The binder covers a largely hydrophobic patch of strands and loops on a neocarzinostatin family protein from Micromonosporaceae. Two isoleucines, a valine and a phenylalanine offer nonpolar surface, with polar and charged side chains alongside.

Target sequence: MSLSRHFRRVLTAAVVMTATAVTTAAPAFAAAVIPLSWTASYAGAQAGGTATYTQDPFGITRTTTVKGVIKTGSGSGCFHAVIDAQGTSWTSPATCSGETAQSFLTTFQAVSIGRVPTVRLCSAAGTSACGTAVPLW

The starting design, a 71-residue helical minibinder: NMAGLTREELRDSYAAASRIPQRIDSDDIARQFRRLERLAERMERDPDAVTVDDVDAYNAILLKIVQLAKQ

Structure prediction before any mutation:
């Protein structure tokens, strides 16, 4: 009888001490970043927009949101934006000559070190050919 | 030089990743961290043989660990 009460008092005190030690600082490392403006071109077509990212709480990856608009301009045929994030790619819907400018929105995660994620404007028909890769960070 | 990744970046990213299994009890995270460890050791052992594909693979494992930790 007395052992169980004494044991419970010891456990309660230990729990209170561990609860007091829960002064773990809130992570201060997740912060919004001012949007980066980017432009890309290929064969008379143009794309442009913004990229923003947030850092994960561990300081290892960035969740990146890319907004863009594709305008065919003097280009002929169909074009799409291609994002390369360290070996993984994403491709926007195509925008073709004679169509109104088309917008896109995508989100991806990439590691903050190594090769910077890029966007390129590419031909969407036949053999994909692309303009110069433009950094998103 | 390890295909554009510095030794400092490798060391710092490995150290940051090593703290995740210490904070989060997950068999999946532990498995991915062991994969990361094996690749990092190979890259440190022979830095001149490191390719872009090796760095991309290393980064993919880092990304997977963080994704698992955020679930």
């Amino acid at each position: 009888m007395s052992l169980s009460r004494h044991f419970r008092r010891v456990l309660t005190a230990a729990v209170v001490m561990t609860a007091t030690a829960v002064t773990t600082a809130a992570p201060a490392f997740a912060a919004a970043v001012i949007p980066l403006s980017w432009t890309a071109s290929y064969a008379g077509a143009q794309a442009g927009g913004t990229a923003t990212y947030t850092q994960d709480p561990f300081g290892i990856t960035r969740t990146t949101t890319v907004k863009g608009v594709i305008k065919t301009g003097s280009g002929s045929g169909c074009f799409h934006a291609v994002i390369d994030a360290q070996g993984t790619s994403w491709t926007s819907p195509a925008t073709c000559s004679g169509e109104t400018a088309q917008s896109f929105l995508t989100t991806f995660q990439a590691v903050s070190i190594g090769r910077v994620p890029t966007v390129r404007l590419c031909s969407a028909a036949g053999t994909s050919a692309c303009g110069t890769a433009v950094p998103l960070w | 030089n390890m295909a554009g990744l510095t030794r400092e970046e490798l060391r710092d990213s490995y150290a940051a990743a090593s703290r995740i299994p210490q904070r989060i009890d997950s068999d999946d995270i532990a498995r991915q961290f062991r994969r990361l460890e094996r690749l990092a050791e190979r890259m440190e052992r022979d830095p001149d043989a490191v390719t872009v594909d090796d760095v991309d693979a290393y980064n993919a494992i880092l990304l997977k660990i963080v994704q698992l930790a955020k679930q």

Every structure and every effect on binding described here is inferred by computation, and none has been measured.

At the start, binder loop residue L5 and helix 1 residue E9 rest on target I113, while further along helix 1, A16 meets target I60 and I20 meets target F58. Helix 3 supplies the rest. Its V52 lies against target R115, and its D56 forms a salt bridge with that arginine and touches target Q86. Binder N59, L62, L63, V66 and A69 then run from target I113 and V111, across Q109, T61 and I60, to F58 and the target's own D56. Each mutant is made from the incumbent, the best design so far, and compared with it. All substitutions are in the binder.

E9G+K70E underperforms the starting design in silico by a wide margin. Glycine removes the side chain that lay on target I113 and may loosen helix 1, whereas K70, at the end of helix 3, had no stable contact to lose. The mutant cannot be placed reliably on the target, so this explanation is tentative.

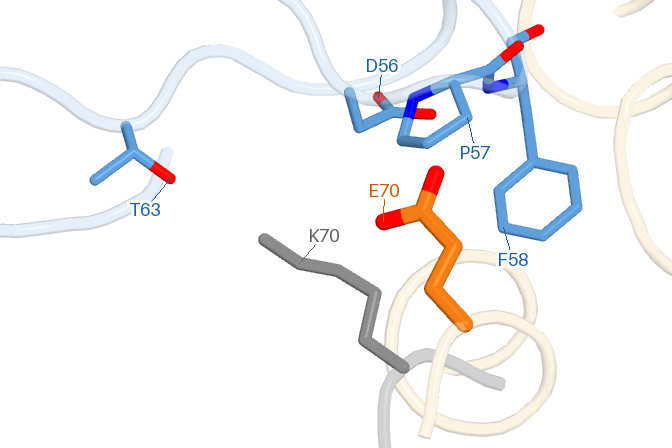
K70E is overlaid on the earlier pose near target D56, P57 and F58, with the old side chain gray, the new one orange and target residues blue. Dashes in these pictures mark polar contacts in a single prediction; the discussion ignores those that don't recur across predictions.

V52A+N59A outperforms the starting design in silico and becomes the incumbent, so both alanines carry forward. Position 52 lets go of target R115, and position 59 keeps target V111 but loses its hydrogen bond to the backbone of I113. Binder Y58 and L62 now reach target I113, while binder L63 eases off target T61. Smaller side chains may let helix 3 settle against the isoleucine, though neither substitution can be credited alone.

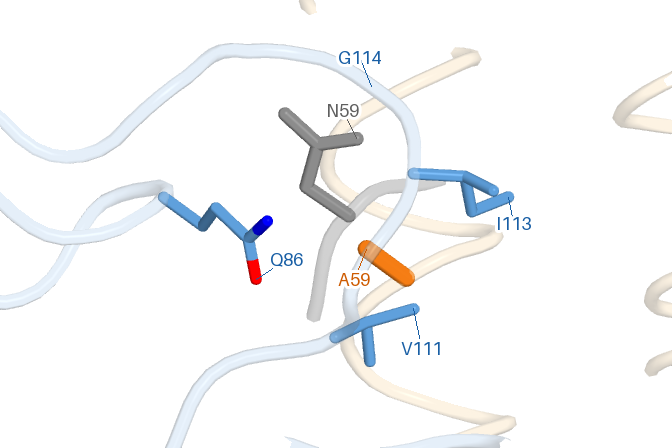
N59A is shown with target Q86, V111, I113 and G114.

A59F+K70T heavily underperforms the new incumbent in silico, and no dependable binding pose emerges. Binder A59 sat directly on target V111, where a phenyl ring may not fit. Threonine also replaces a lysine that, in the incumbent, grazes target Q109.

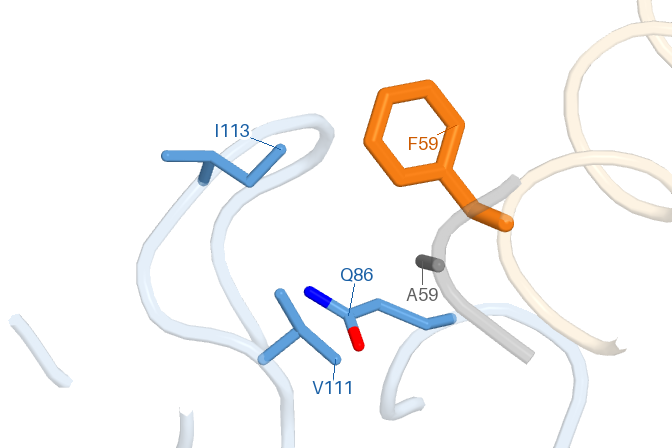
A59F is laid onto the earlier pose beside target Q86, V111 and I113.

With S13I+L62R, the design underperforms badly in silico. Binder S13, in helix 1, only brushed target I113, but L62 lay among target I60, V111 and I113. The mutant's placement is unresolved, plausibly because arginine brings a charge into the hydrophobic middle of the site.

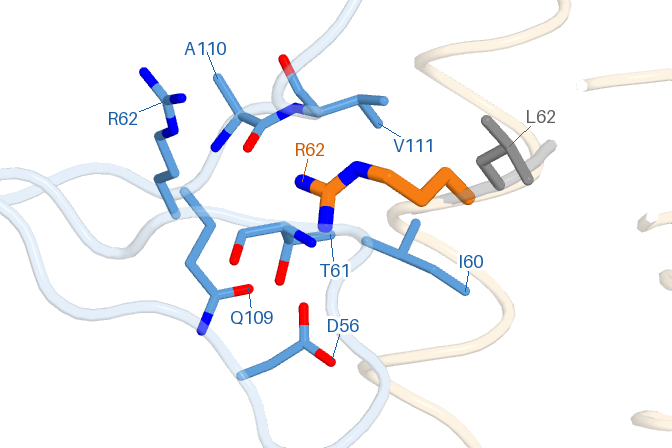
L62R appears on the earlier pose with target I60, T61, Q109 and V111.

L62Y+L63F also underperforms by a large margin in silico. Both helix 3 leucines become aromatic: one was seated on target I60, V111 and I113, and the other skimmed target T61, Q109 and V111. No convincing complex is predicted, which suggests that shape matters here as well as hydrophobicity.

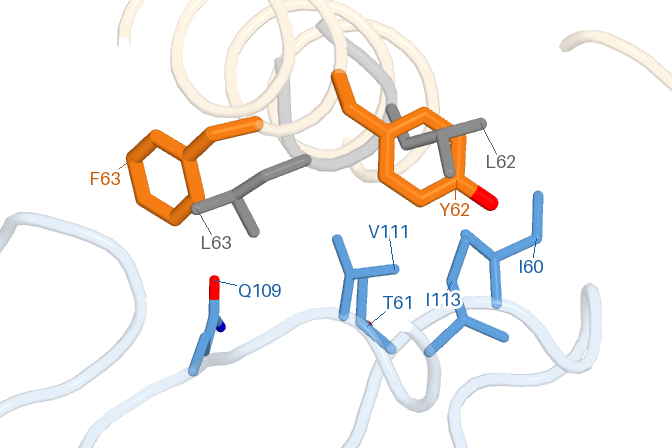
L62Y+L63F is superimposed on the earlier pose, facing target I60, T61, Q109, V111 and I113.

In silico, I20V+Q67L greatly underperforms the incumbent. Valine shortens the helix 1 side chain that reached target F58, and leucine removes a helix 3 amide lying lightly against target Q109. Either might weaken this end of the interface, but without a trustworthy pose the contacts do not explain so large a drop.

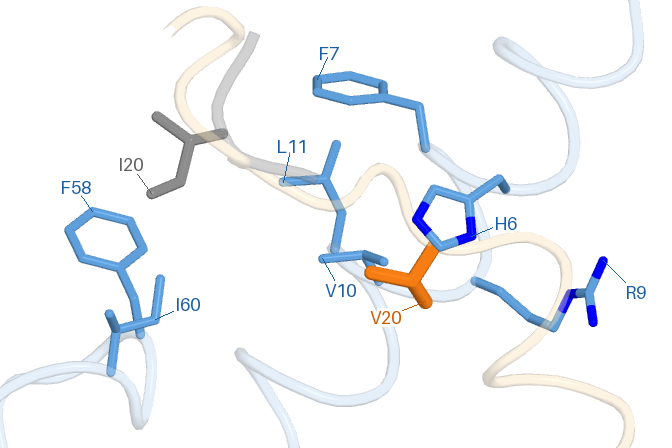
I20V is set on the earlier pose, with target F58 and I60 among the residues drawn.

E9D+D56R underperforms severely in silico, leaving the binder's position uncertain. Binder D56 paired with target R115, so arginine there would turn an attraction into a repulsion. Aspartate at position 9 keeps the charge but has one methylene fewer to lay against target I113.

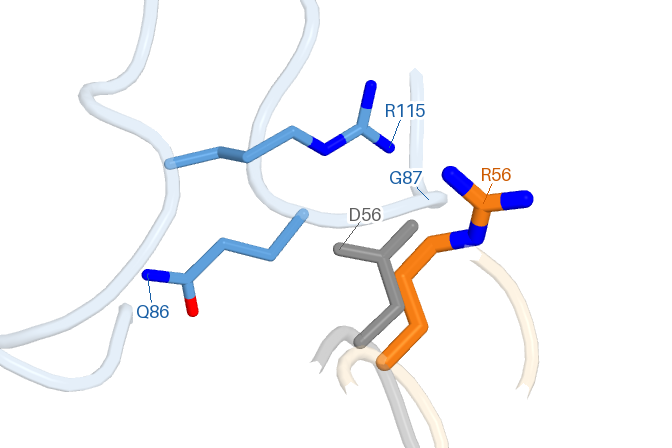
D56R is overlaid on the earlier pose next to target Q86, G87 and R115.

I20V+D56R likewise underperforms steeply in silico and yields no reliable pose. It alters both ends of the interface, trimming the contact with target F58 and removing the salt bridge to target R115. Both substitutions have appeared with other partners, but neither alone, so their shares of the loss are unknown.

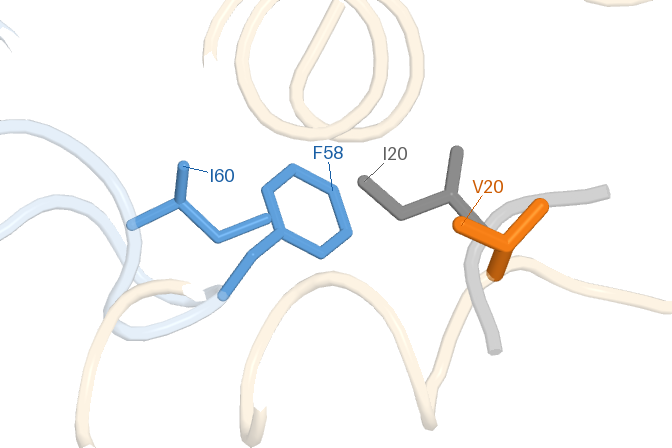
I20V is drawn on the earlier pose with target F58 and I60.

A16W+K70F underperforms the incumbent in silico. Binder W16 still meets target I60, and F70 trades a glancing contact with target Q109 for packing on target F58. The binder shifts, bringing its A52 onto target R115 and its D56 and A59 onto target Q86. In exchange, binder I20, Y58 and A59 lose target F58, I113 and V111 respectively. The added bulk seems to lever the binder off better hydrophobic contacts than it gains.

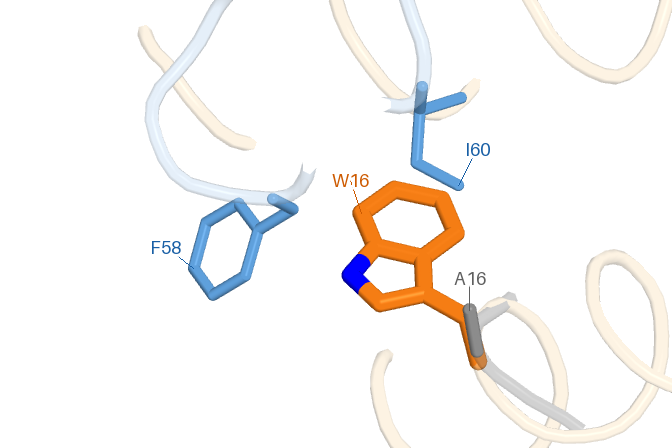
A16W is shown by target F58 and I60, with the old binder laid onto the new pose.

Y58L+L63K falls far short, underperforming in silico with no well-defined complex. Leucine replaces the helix 3 ring that covered target I113, and lysine puts a charge where binder L63 lightly met target T61, Q109 and V111. Reduced nonpolar coverage is a plausible cause.

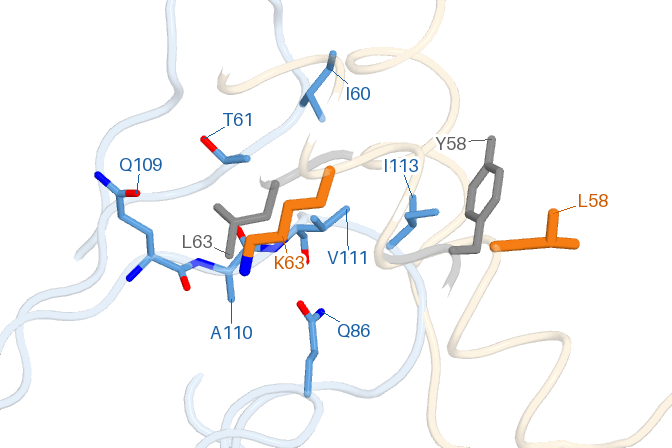
Y58L+L63K is placed on the earlier pose among target T61, Q109, V111 and I113.

N1Q+A59S roughly ties with the incumbent in silico and is not carried forward. The binder's first residue makes no lasting contact in either form. Serine at 59 rests on target V111 as alanine did, while binder L63 regains target T61 and binder L62 loses target I113. Position 59 appears to tolerate a hydroxyl on a small side chain.

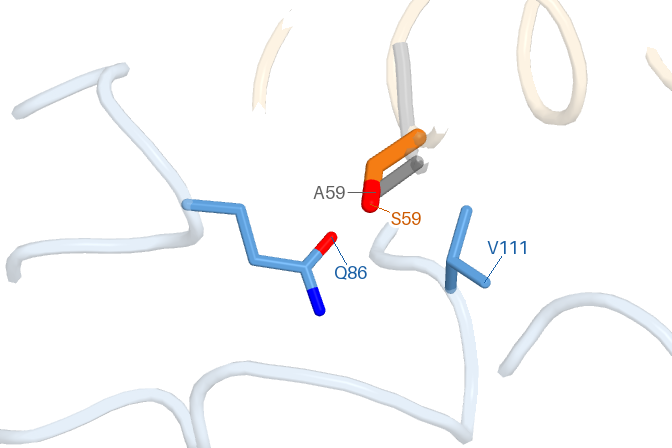
A59S is shown with target Q86 and V111.

For E9K+Y58R, the result is marked underperformance in silico. Both original side chains lay against target I113, and both replacements are positively charged. The mutant has no credible pose, perhaps because two flexible cations enclose an isoleucine poorly compared with a glutamate and an aromatic ring.

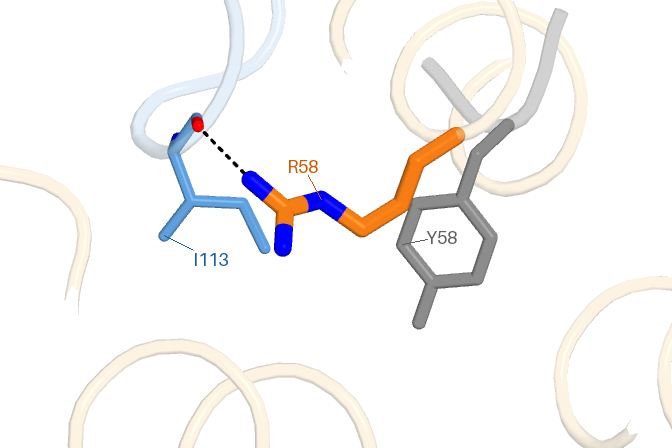
Y58R is shown beside target I113.

L5T+S13V underperforms drastically in silico, and its docking is uncertain. Threonine offers target I113 less hydrocarbon than the binder's loop leucine did. Valine, replacing a serine that only just reached the same residue, may crowd it and is a mediocre helix former.

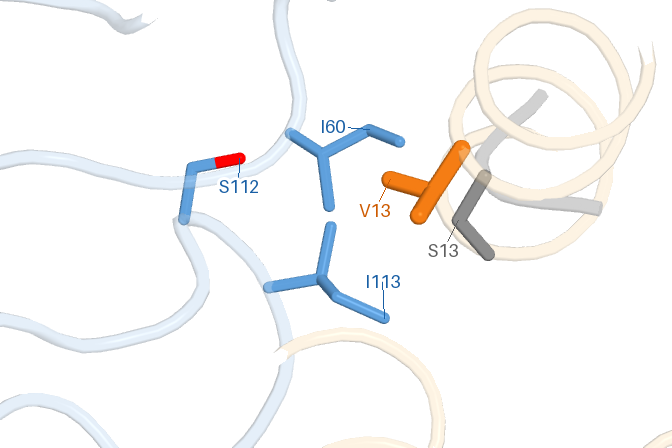
S13V is laid onto the earlier pose near target I60, S112 and I113.

L63S+I65A strongly underperforms the incumbent in silico, with no secure placement. Binder L63 touched target T61, Q109 and V111 only faintly, and binder I65 had no persistent target contact, so the interface explains little. Losing two large hydrophobic side chains may destabilize helix 3 or its packing within the binder.

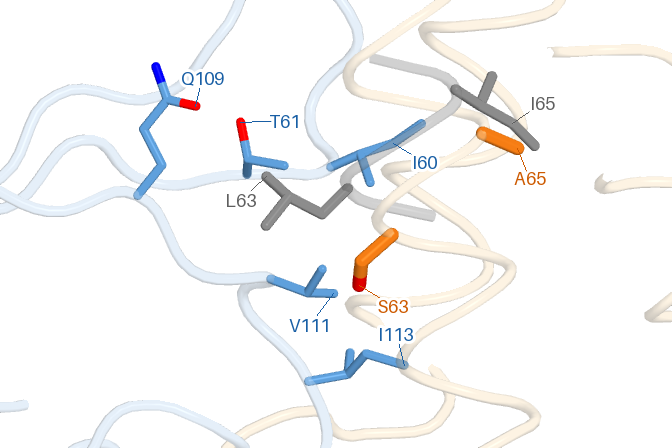
L63S+I65A is overlaid on the earlier pose with target I60, T61, Q109 and V111.

P21A+L63S underperforms in silico by a wide gap. Binder loop position 21 has no steady target contact before or after. The pose moves, and S63 exchanges the leucine's light contacts for backbone and side-chain hydrogen bonds with target Q109. These may not repay the lost nonpolar surface, although removing the proline could also matter by loosening the loop.

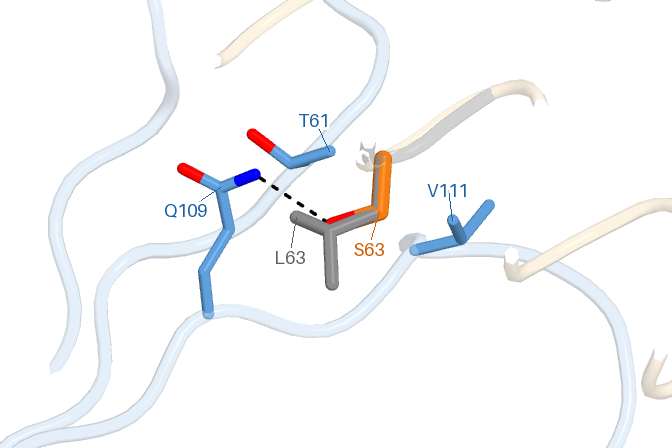
L63S is shown with target T61, Q109 and V111, the old binder laid onto the new pose.

In silico, E9D+L63K underperforms sharply. It shortens the side chain on target I113 and introduces a charge next to target T61, Q109 and V111. No firm pose is available to separate the effects, but every replacement of binder L63 so far has accompanied a large loss.

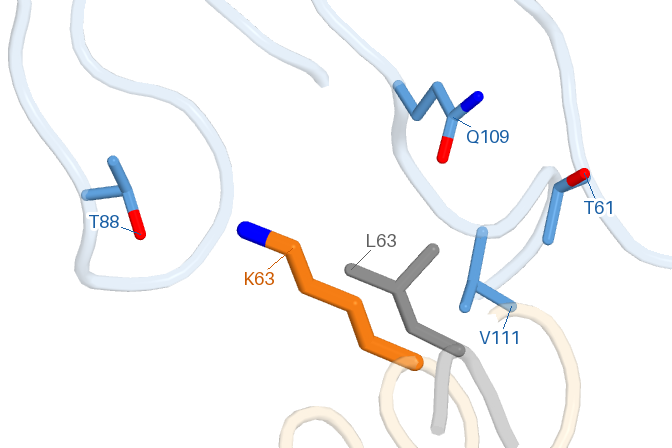
L63K appears on the earlier pose near target T61, T88, Q109 and V111.

E9D+L62R underperforms heavily in silico as well, without a dependable complex. Both original residues helped cover target I113, and L62 also contacted target I60 and V111. As before, the cost of burying arginine among these aliphatic side chains is a likely contributor.

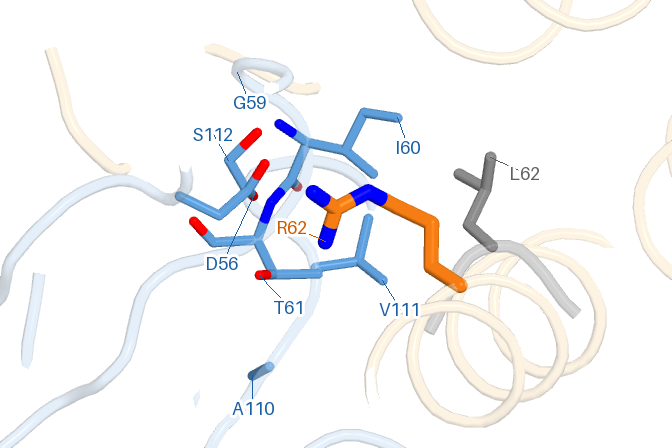
L62R is superimposed on the earlier pose with target I60, T61 and V111.

E37R+K70M outperforms the incumbent in silico and replaces it. Position 37, in helix 2, makes no stable target contact with either charge. Where K70 grazed target Q109, methionine lies against target P57. The pose adjusts, with binder L63 settling on target T61 and binder Q67 hydrogen bonding to target Q109. A flexible nonpolar chain plausibly suits the proline ring, but an indirect effect of E37R cannot be excluded.

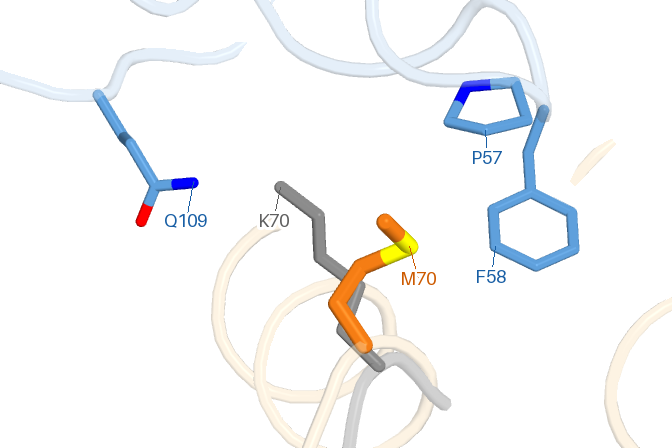
K70M is shown with target P57, F58 and Q109.

The best design overall is V52A+N59A+E37R+K70M, which outperforms the starting design in silico and has a confidently predicted interface.

Final sequence: NMAGLTREELRDSYAAASRIPQRIDSDDIARQFRRLRRLAERMERDPDAVTADDVDAYAAILLKIVQLAMQ

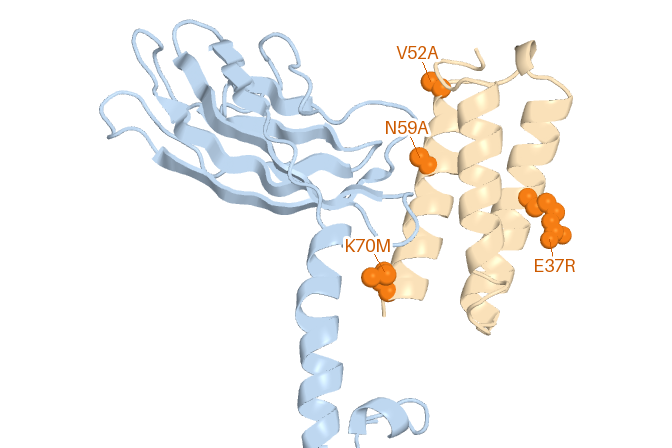
The whole final complex is shown with the target pale blue, the binder pale orange and side chains that differ from the start as orange spheres.

The predictions favor a binder that covers target I60, V111 and I113 with closely fitted nonpolar surface. Binder L62 touches all three, while its L5, E9 and Y58 surround target I113. A small residue at binder position 59, alanine or serine, suits target V111, and alanine at 16 suits target I60. Aliphatic binder L63 and V66 cover target T61, and binder I20 and A69 meet target F58. At the edges, the favored arrangement has an acid at binder 56 for target R115, glutamine at 67 for target Q109 and methionine at 70 for target P57.

The predictions disfavor positive charge at binder positions 56, 58, 62 and 63, aromatic bulk at 16, 59, 62 and 63, and shorter side chains at 5, 9, 20 and 63. Because every mutant carries two substitutions, these preferences are inferences from pairs. Across them, preserving the hydrophobic fit appears to matter more for predicted binding than adding hydrogen bonds.